# Binding an EVE domain-containing protein, swap by swap

How can a small protein cover exposed nonpolar groups while satisfying the charges and backbone polar atoms around them? That was the problem at this site on an EVE domain-containing protein from Sulfolobales, where leucine and proline lay among arginines, lysines and an open strand edge.

Target sequence: MYIVINGKINNFLFSLDDYLNRKSSFIKRFDEGIFIWGTSRLYSVEGPGTKVFLYLSRDEERGFDGCIVLSGVIKETGELKEKYWPEGEWPHYMAIKVSAIPKSVLENRDTKRWKCVTREELKKFNFRPLPGIQKLDDKIGEEIEIKLKS

Starting minibinder, 92 residues: SEKAERWFEVFKRALEIQKEKGVELIVDAGEEDDYGDYIYENMRDLLKEALADMGEDLEDYEDEDLEIENDEDFKELIRELFEMLEQEQQQQ

Predicted structure:
């Protein structure tokens, strides 16, 4: 089962830095290759074994038009009892075993150099970002995964 | 209001069309504050697509008509729908 979760680029950049450098005390509880994401609530579809995409919403100040930047498999969920993100607190976490992050996202802090699965490309898969979680038919999720890894 | 209820029906049709195309919305009513950025622009795209499916001519709508997401009656209807969907999804 595939789902898409939404996020803000600032929180992603923090989580990405910790995924790469593993400096936080929290991420050290998990194996390498784990990406930490937060949510205000956990739904049953956000359980271990669920395949997930992270879609980052448009950020006009950066000229960022929104895209999927990450795929992975949820390995663990739980309560987050400490402040992890510098600009927010979410009571729940997802520990995501990363399947793919585009090389351009890993290597560039300048989002204009990112080659991710864009909002326009996602229209071809009948996906449009909406508030909440979007469950994808397996065929759609598999096609997006291929595009993200290409 | 009658306008808000009309747009609410269009929105429900849009969600049905997306589900028929393999994309099902699972609502998180507790994250309503994240609606403020460009997610609402994508909602307008969905509304326009549903209008076309219903046989409407998009040239018959002014830009102000398409700013329905700021209408308080419409927002209340959407909130009530999201709460209902959230309850149904939790009973699974």
């Amino acid at each position: 089962m595939y789902i898409v979760i939404n996020g803000k680029i600032n929180n992603f950049l923090f989580s990405l830095d910790d995924y790469l450098n593993r400096k936080s005390s929290f991420i050290k509880r998990f194996d390498e290759g784990i990406f930490i994401w937060g949510t205000s609530r956990l739904y049953s579809v956000e359980g271990p074994g669920t395949k997930v995409f992270l879609y980052l919403s448009r950020d006009e100040e950066r000229g960022f038009d929104g895209c999927i930047v990450l795929s992975g498999v949820i390995k663990e969920t739980g309560e987050l009892k400490e402040k992890y993100w510098p600009e927010g607190e979410w009571p729940h976490y997802m520990a995501i075993k990363v399947s793919a992050i585009p090389k351009s996202v890993l290597e560039n802090r300048d989002t204009k150099r990112w080659k991710c699965v864009t909002r326009e490309e996602l229209k071809k898969f009948n996906f449009r970002p909406l508030p909440g979680i979007q469950k994808l038919d397996d065929k759609i999720g598999e096609e997006i995964e291929i595009k993200l890894k290409s | 209001s009658e306008k808000a209820e009309r747009w609410f029906e269009v929105f429900k049709r849009a969600l049905e069309i997306q589900k028929e195309k393999g994309v099902e919305l699972i609502v998180d009513a507790g994250e309503e504050d994240d609606y403020g950025d460009y997610i609402y622009e994508n909602m307008r795209d969905l509304l326009k697509e549903a209008l076309a499916d219903m046989g409407e001519d998009l040239e018959d709508y002014e830009d102000e008509d398409l700013e329905i997401e700021n209408d308080e009656d419409f927002k209340e209807l959407i909130r009530e729908l999201f709460e209902m969907l959230e309850q149904e999804q939790q009973q699974q």

None of these binders was made or assayed, so all structures and binding effects are computed predictions. Each round altered the reference, meaning the best design so far, and was judged against it.

## Round 1: E24F

Glu24, in the binder's strand, formed a backbone hydrogen bond with target Lys135. The predicted effect of phenylalanine here was negative, and the variant could not be placed reliably on the target. A backbone contact alone does not explain this side-chain preference.

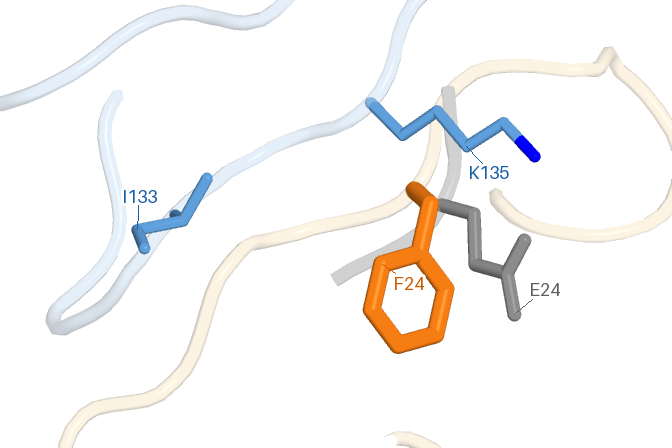
E24F, overlaid on the reference pose near target Ile133 and Lys135, with the old side chain gray, the new one orange and target residues blue. Throughout, dashed lines are the polar contacts of just the one model drawn; a bond that most other predictions lack is treated as absent in the text.

## Round 2: K21Q and V23K

Binder Lys21, in helix 1, touched target Asn126, while Val23 in the strand nestled against target Asn126, Phe127, Gln134 and Leu136. Together the swaps were expected to reduce affinity greatly. No dependable binding mode emerged. Burying a charge in valine's largely nonpolar niche was a likely cost, although neither swap was tried alone.

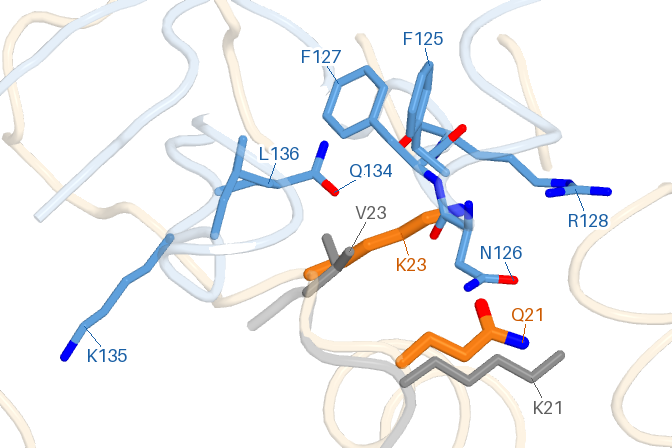
K21Q and V23K, overlaid on the reference pose near target Asn126, Phe127, Gln134 and Leu136.

## Round 3: E24L and V27F

The backbones of binder Glu24 and loop residue Val27 were hydrogen-bonded to target Lys135 and Tyr43, respectively. This pair had a strongly negative predicted effect and left the binder's placement uncertain. Losing glutamate may have hurt, as in round 1, and phenylalanine may have crowded the loop.

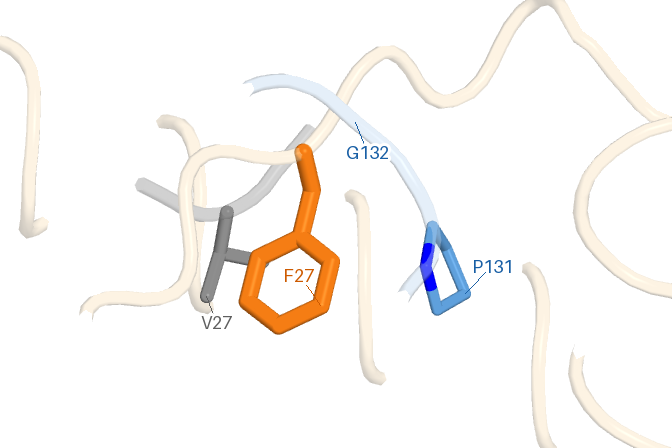
V27F beside target Pro131 and Gly132.

## Round 4: Y38E

Tyr38, on binder helix 2, rested against target Arg58. Glutamate was expected to enhance affinity greatly, and this variant became the reference.

Glu38 formed a salt bridge with target Arg119 and hydrogen bonds with target Tyr55 and the Arg58 backbone. A carboxylate probably suited this basic, donor-rich patch better than a neutral ring. The gain came despite losses elsewhere, including the salt bridge from binder Asp45 to target Lys123.

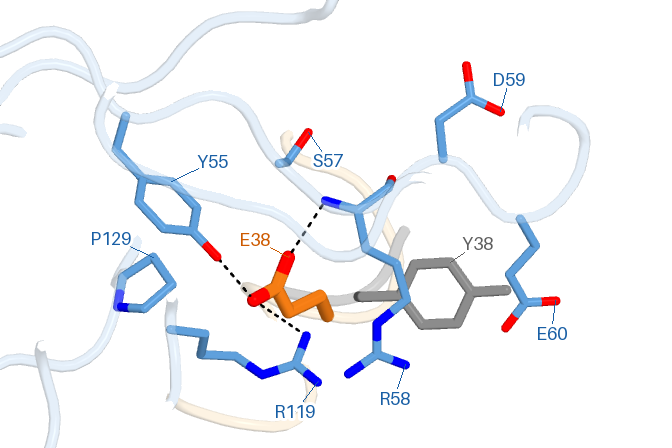
Y38E among target Tyr55, Arg58 and Arg119.

## Round 5: G22Y and A29E

Binder loop residues Gly22 and Ala29 made backbone hydrogen bonds to target Asp137 and Arg41, respectively. The predicted effect was negative. Tyr22 leaned on target Asn126 and Arg128 but lacked the Asp137 bond, and Glu29 only grazed Arg41. Glycine may have allowed a backbone shape that tyrosine disfavored, though either swap could have been responsible.

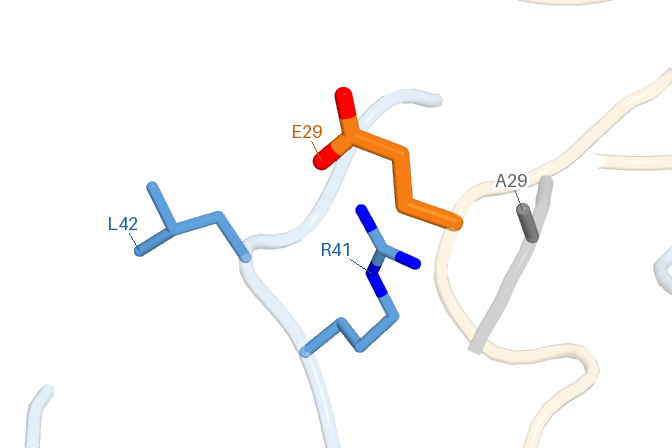
A29E near target Arg41 and Leu42.

## Round 6: E38R

Binder Glu38 engaged target Tyr55, Arg58 and Arg119. Reversing its charge was expected to reduce affinity sharply. Arg38 lay against target Asn6 and Pro129 instead, without the salt bridge or hydrogen bonds, supporting the inference that this patch preferred an acid.

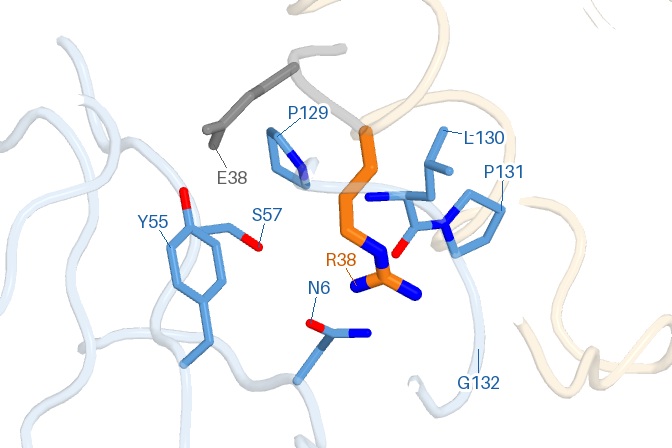
E38R with target Asn6, Tyr55 and Pro129.

## Round 7: L25R and D34S

Leu25, in the binder's strand, touched target Gly132, and the backbone of binder loop residue Asp34 bonded to target Lys8. Reduced affinity was expected for the pair. Arg25 hydrogen-bonded to the target's Pro131 backbone, while Ser34 merely brushed Lys8 and its surroundings. The new bond may not have repaid the cost of partly burying arginine and loosening the loop.

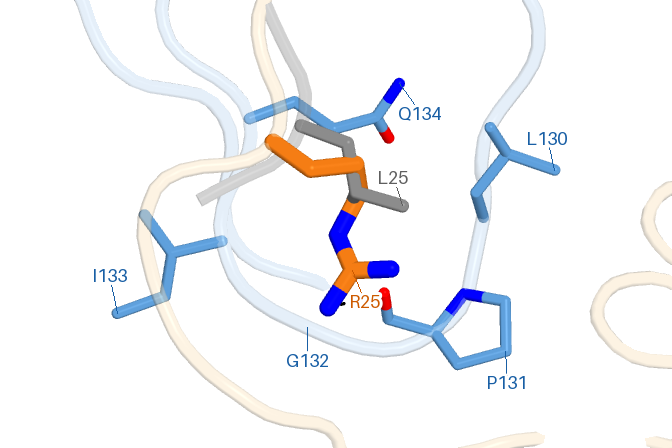
L25R beside target Leu130, Pro131 and Gly132.

## Round 8: E38Y and N42G

On binder helix 2, Glu38 held target Tyr55, Arg58 and Arg119, while Asn42 touched target Arg128 and bonded to the Pro129 backbone. These swaps had a negative predicted effect. Tyr38 settled against target Lys8 and Ser57, and Gly42 scarcely reached Pro129. Losing the carboxylate probably mattered, given round 4, and glycine may also have weakened the helix.

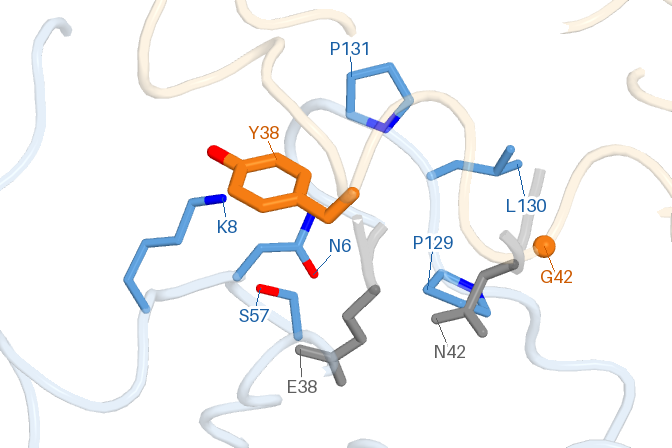
E38Y and N42G near target Lys8, Ser57 and Pro129, with the old binder overlaid on the new pose.

## Round 9: I39M

Ile39, on binder helix 2, covered target Asn6, Pro129, Leu130 and Pro131. Methionine left predicted affinity essentially unchanged and was not kept. It preserved those contacts and also reached target Tyr55, suggesting that either nonpolar side chain could cover this surface.

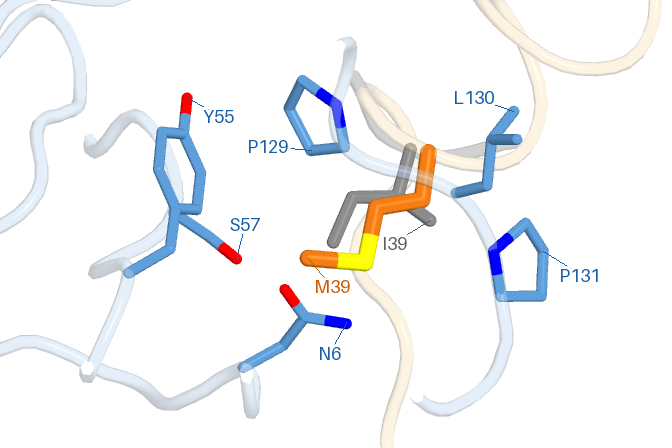
I39M against target Tyr55, Pro129, Leu130 and Pro131.

## Round 10: G22Y and G30Y

Binder Gly22 bonded to the target's Asp137 backbone, while Gly30, in the loop after the strand, skimmed target Ser40 and Arg41. The predicted effect was strongly negative. The binder adopted a different pose, in which Tyr22 had no lasting contact and Tyr30 touched and hydrogen-bonded to target Arg58. One or both rings probably fitted the original arrangement poorly.

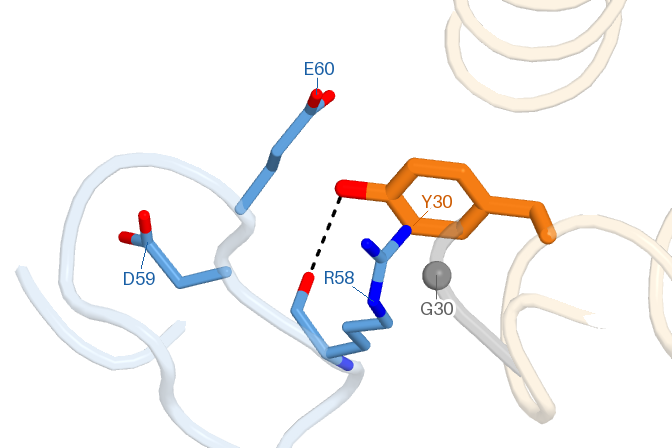
G30Y near target Arg58, Asp59 and Glu60, with the old binder overlaid on the new pose.

## Round 11: F82N

Phe82, on binder helix 4, touched target Pro131. Asparagine was about neutral for predicted affinity, so the reference stood. Asn82 made no persistent target contact, implying that the ring had contributed little to modelled binding.

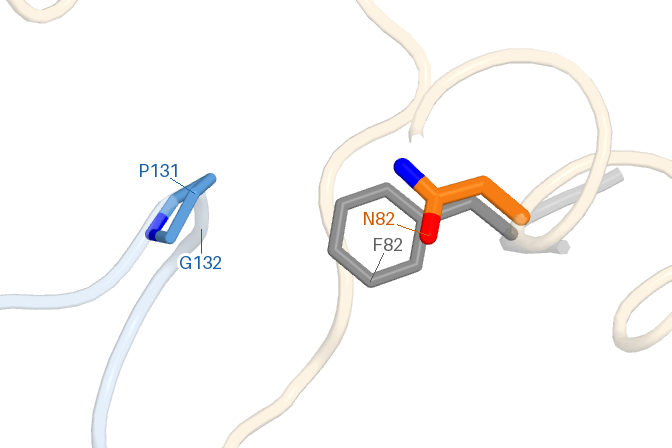
F82N near target Pro131 and Gly132.

## Round 12: K21R and N42R

Binder Lys21 touched target Asn126 near the like-charged Arg128, and binder Asn42 bonded to the target's Pro129 backbone. The arginines were expected to reduce affinity. Arg21 behaved much as lysine had, but Arg42 lost the hydrogen bond and sat near target Arg119 and Lys123. Repulsion there was a plausible cause, though it was not isolated.

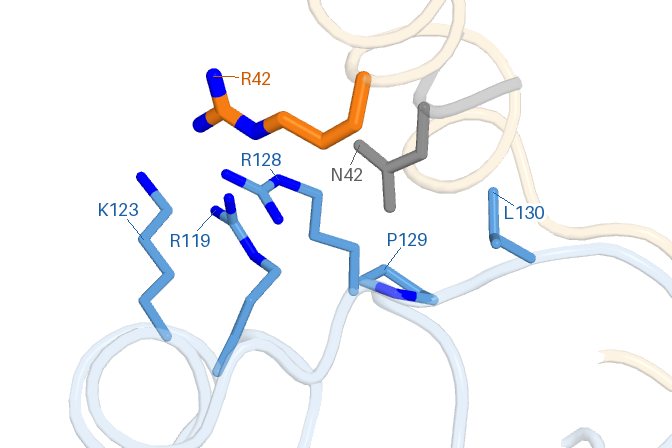
N42R among target Arg119, Lys123 and Arg128.

## Round 13: E31F

The backbone of binder loop residue Glu31 bonded to target Ser40. Phenylalanine made no appreciable difference to predicted affinity and was not retained. Its ring met target Pro131, while binder Glu32 picked up a hydrogen bond to Ser40, so gains and losses may have balanced.

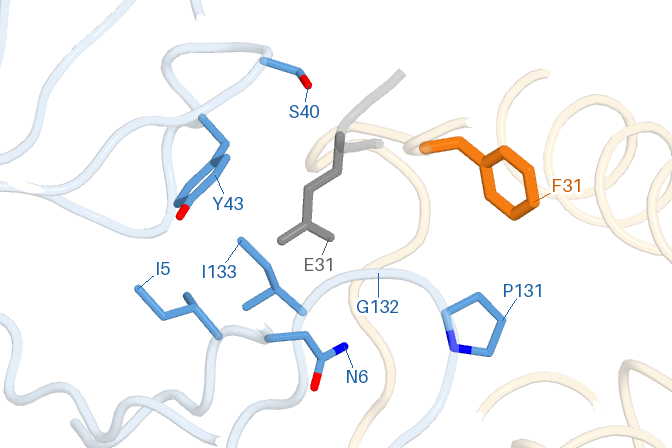
E31F near target Ser40, Tyr43 and Pro131.

## Round 14: D28N and Y61E

Binder loop residue Asp28 lightly touched target Arg41, Tyr43 and Ser44, while Tyr61, on binder helix 3, had no consistent target partner. The predicted effect was roughly neutral, and neither swap was kept. Asn28 hydrogen-bonded to Tyr43 and touched target Gly132, and Glu61 stayed off the interface. Why the added contacts brought no benefit was unclear.

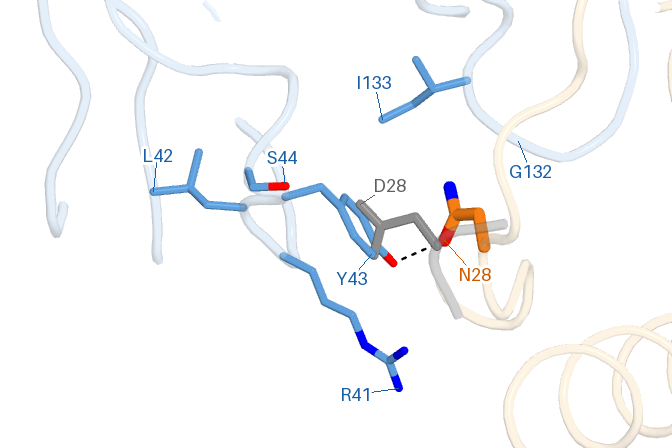
D28N beside target Arg41, Tyr43 and Gly132.

## Round 15: D34F and M43I

Binder Asp34 made a backbone hydrogen bond to target Lys8, and Met43, on binder helix 2, covered target Leu130 and Pro131. The predicted effect was positive, and both swaps entered the reference.

Phe34 lay against Pro131, while Ile43 kept methionine's partners. Elsewhere in the binder, Ala29 reached Pro131 and Glu32 formed a salt bridge with Lys8. Aromatic rings pair well with proline, so better coverage of this ridge may have helped, but the credit belongs to the pair.

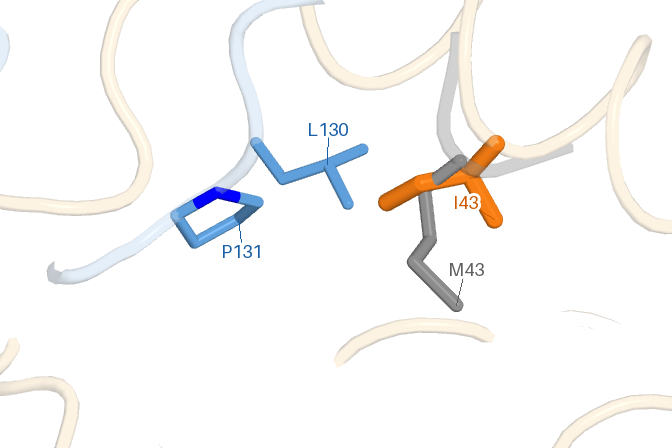
M43I against target Leu130 and Pro131.

## Round 16: L25K and D33E

Binder Leu25 now touched target Leu130, and binder loop residue Asp33 hydrogen-bonded to target Ser40 and Tyr43. These swaps were expected to reduce affinity. Lys25 kept Leu130 and reached target Gln134 and the Pro131 backbone, but Glu33 traded its hydrogen bonds for contact with target Lys8. Neighboring loop contacts also disappeared. The longer acid may have fitted poorly, and a charge at position 25 was again suspect.

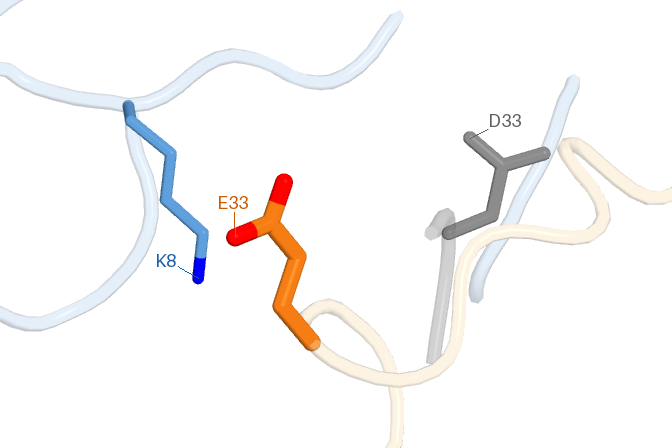
D33E near target Lys8, with the old binder overlaid on the new pose.

## Round 17: K21N

Binder Lys21 rested on target Asn126. With asparagine, expected affinity stayed about level, and the reference was retained. Asn21 kept that contact, which apparently required neither lysine's length nor its charge.

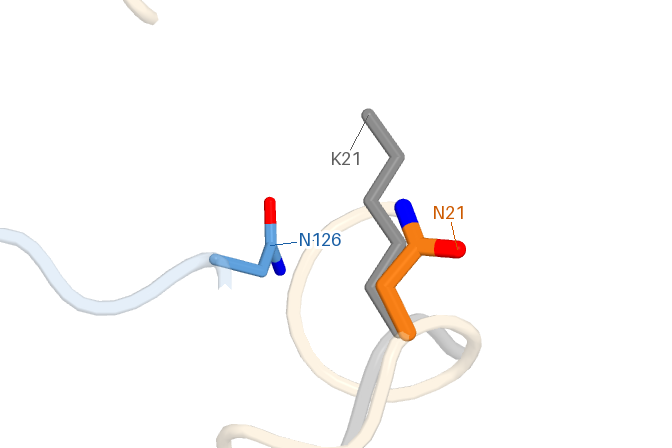
K21N beside target Asn126.

## Round 18: E24S and N42F

Binder Glu24 paired with the target's Lys135 backbone, while binder Asn42 touched target Arg128 and bonded to the Pro129 backbone. A large negative effect was predicted. Ser24 preserved the strand pairing, whereas Phe42 lay against target Arg119 and Pro129 without a hydrogen bond. The binder's loop also lost bonds to target Lys8, Ser40 and Arg41. Removing asparagine's amide was a plausible cost, but serine may have contributed.

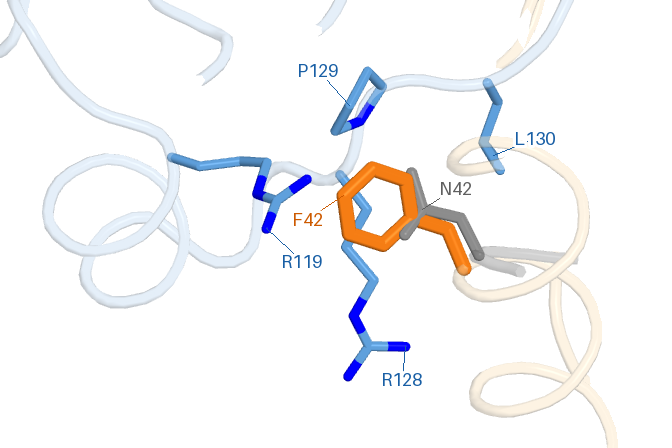
N42F among target Arg119, Arg128 and Pro129.

## The final design: D34F, Y38E and M43I

The best design was the reference from round 15. Together its swaps were expected to enhance affinity greatly over the start, and its interface was predicted with confidence.

Final sequence: SEKAERWFEVFKRALEIQKEKGVELIVDAGEEDFYGDEIYENIRDLLKEALADMGEDLEDYEDEDLEIENDEDFKELIRELFEMLEQEQQQQ

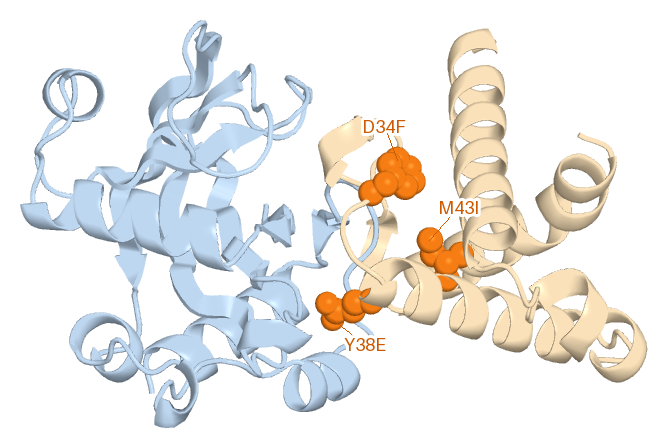
The final complex, with the target pale blue, the binder pale orange and the D34F, Y38E and M43I side chains as orange spheres.

## What this target wants from a binder

The predictions most clearly favored glutamate at binder position 38, facing target Tyr55, Arg58 and Arg119. They also favored nonpolar cover for the target's Leu130–Pro131 ridge, supplied by binder Leu25, Phe34, Ile39 and Ile43, with methionine an acceptable alternative at 39.

Along the target's strand edge, the favored design paired its backbone through Gly22, Glu24 and Ile26, and tucked Val23 against target Phe127 and Leu136. Short polar side chains added hydrogen bonds, from binder Asp33 to target Ser40 and Tyr43, and from binder Asn42 to the target's Pro129 backbone. Binder positions 21, 28, 31, 61 and 82 tolerated some change.

The predictions argued against arginine or tyrosine at binder position 38 and phenylalanine at 24. Less certainly, because the evidence came from paired swaps, they disfavored positive charges at 23, 25 and 42, tyrosine in place of the loop glycines, a longer acid at 33, and loss of the amide at 42.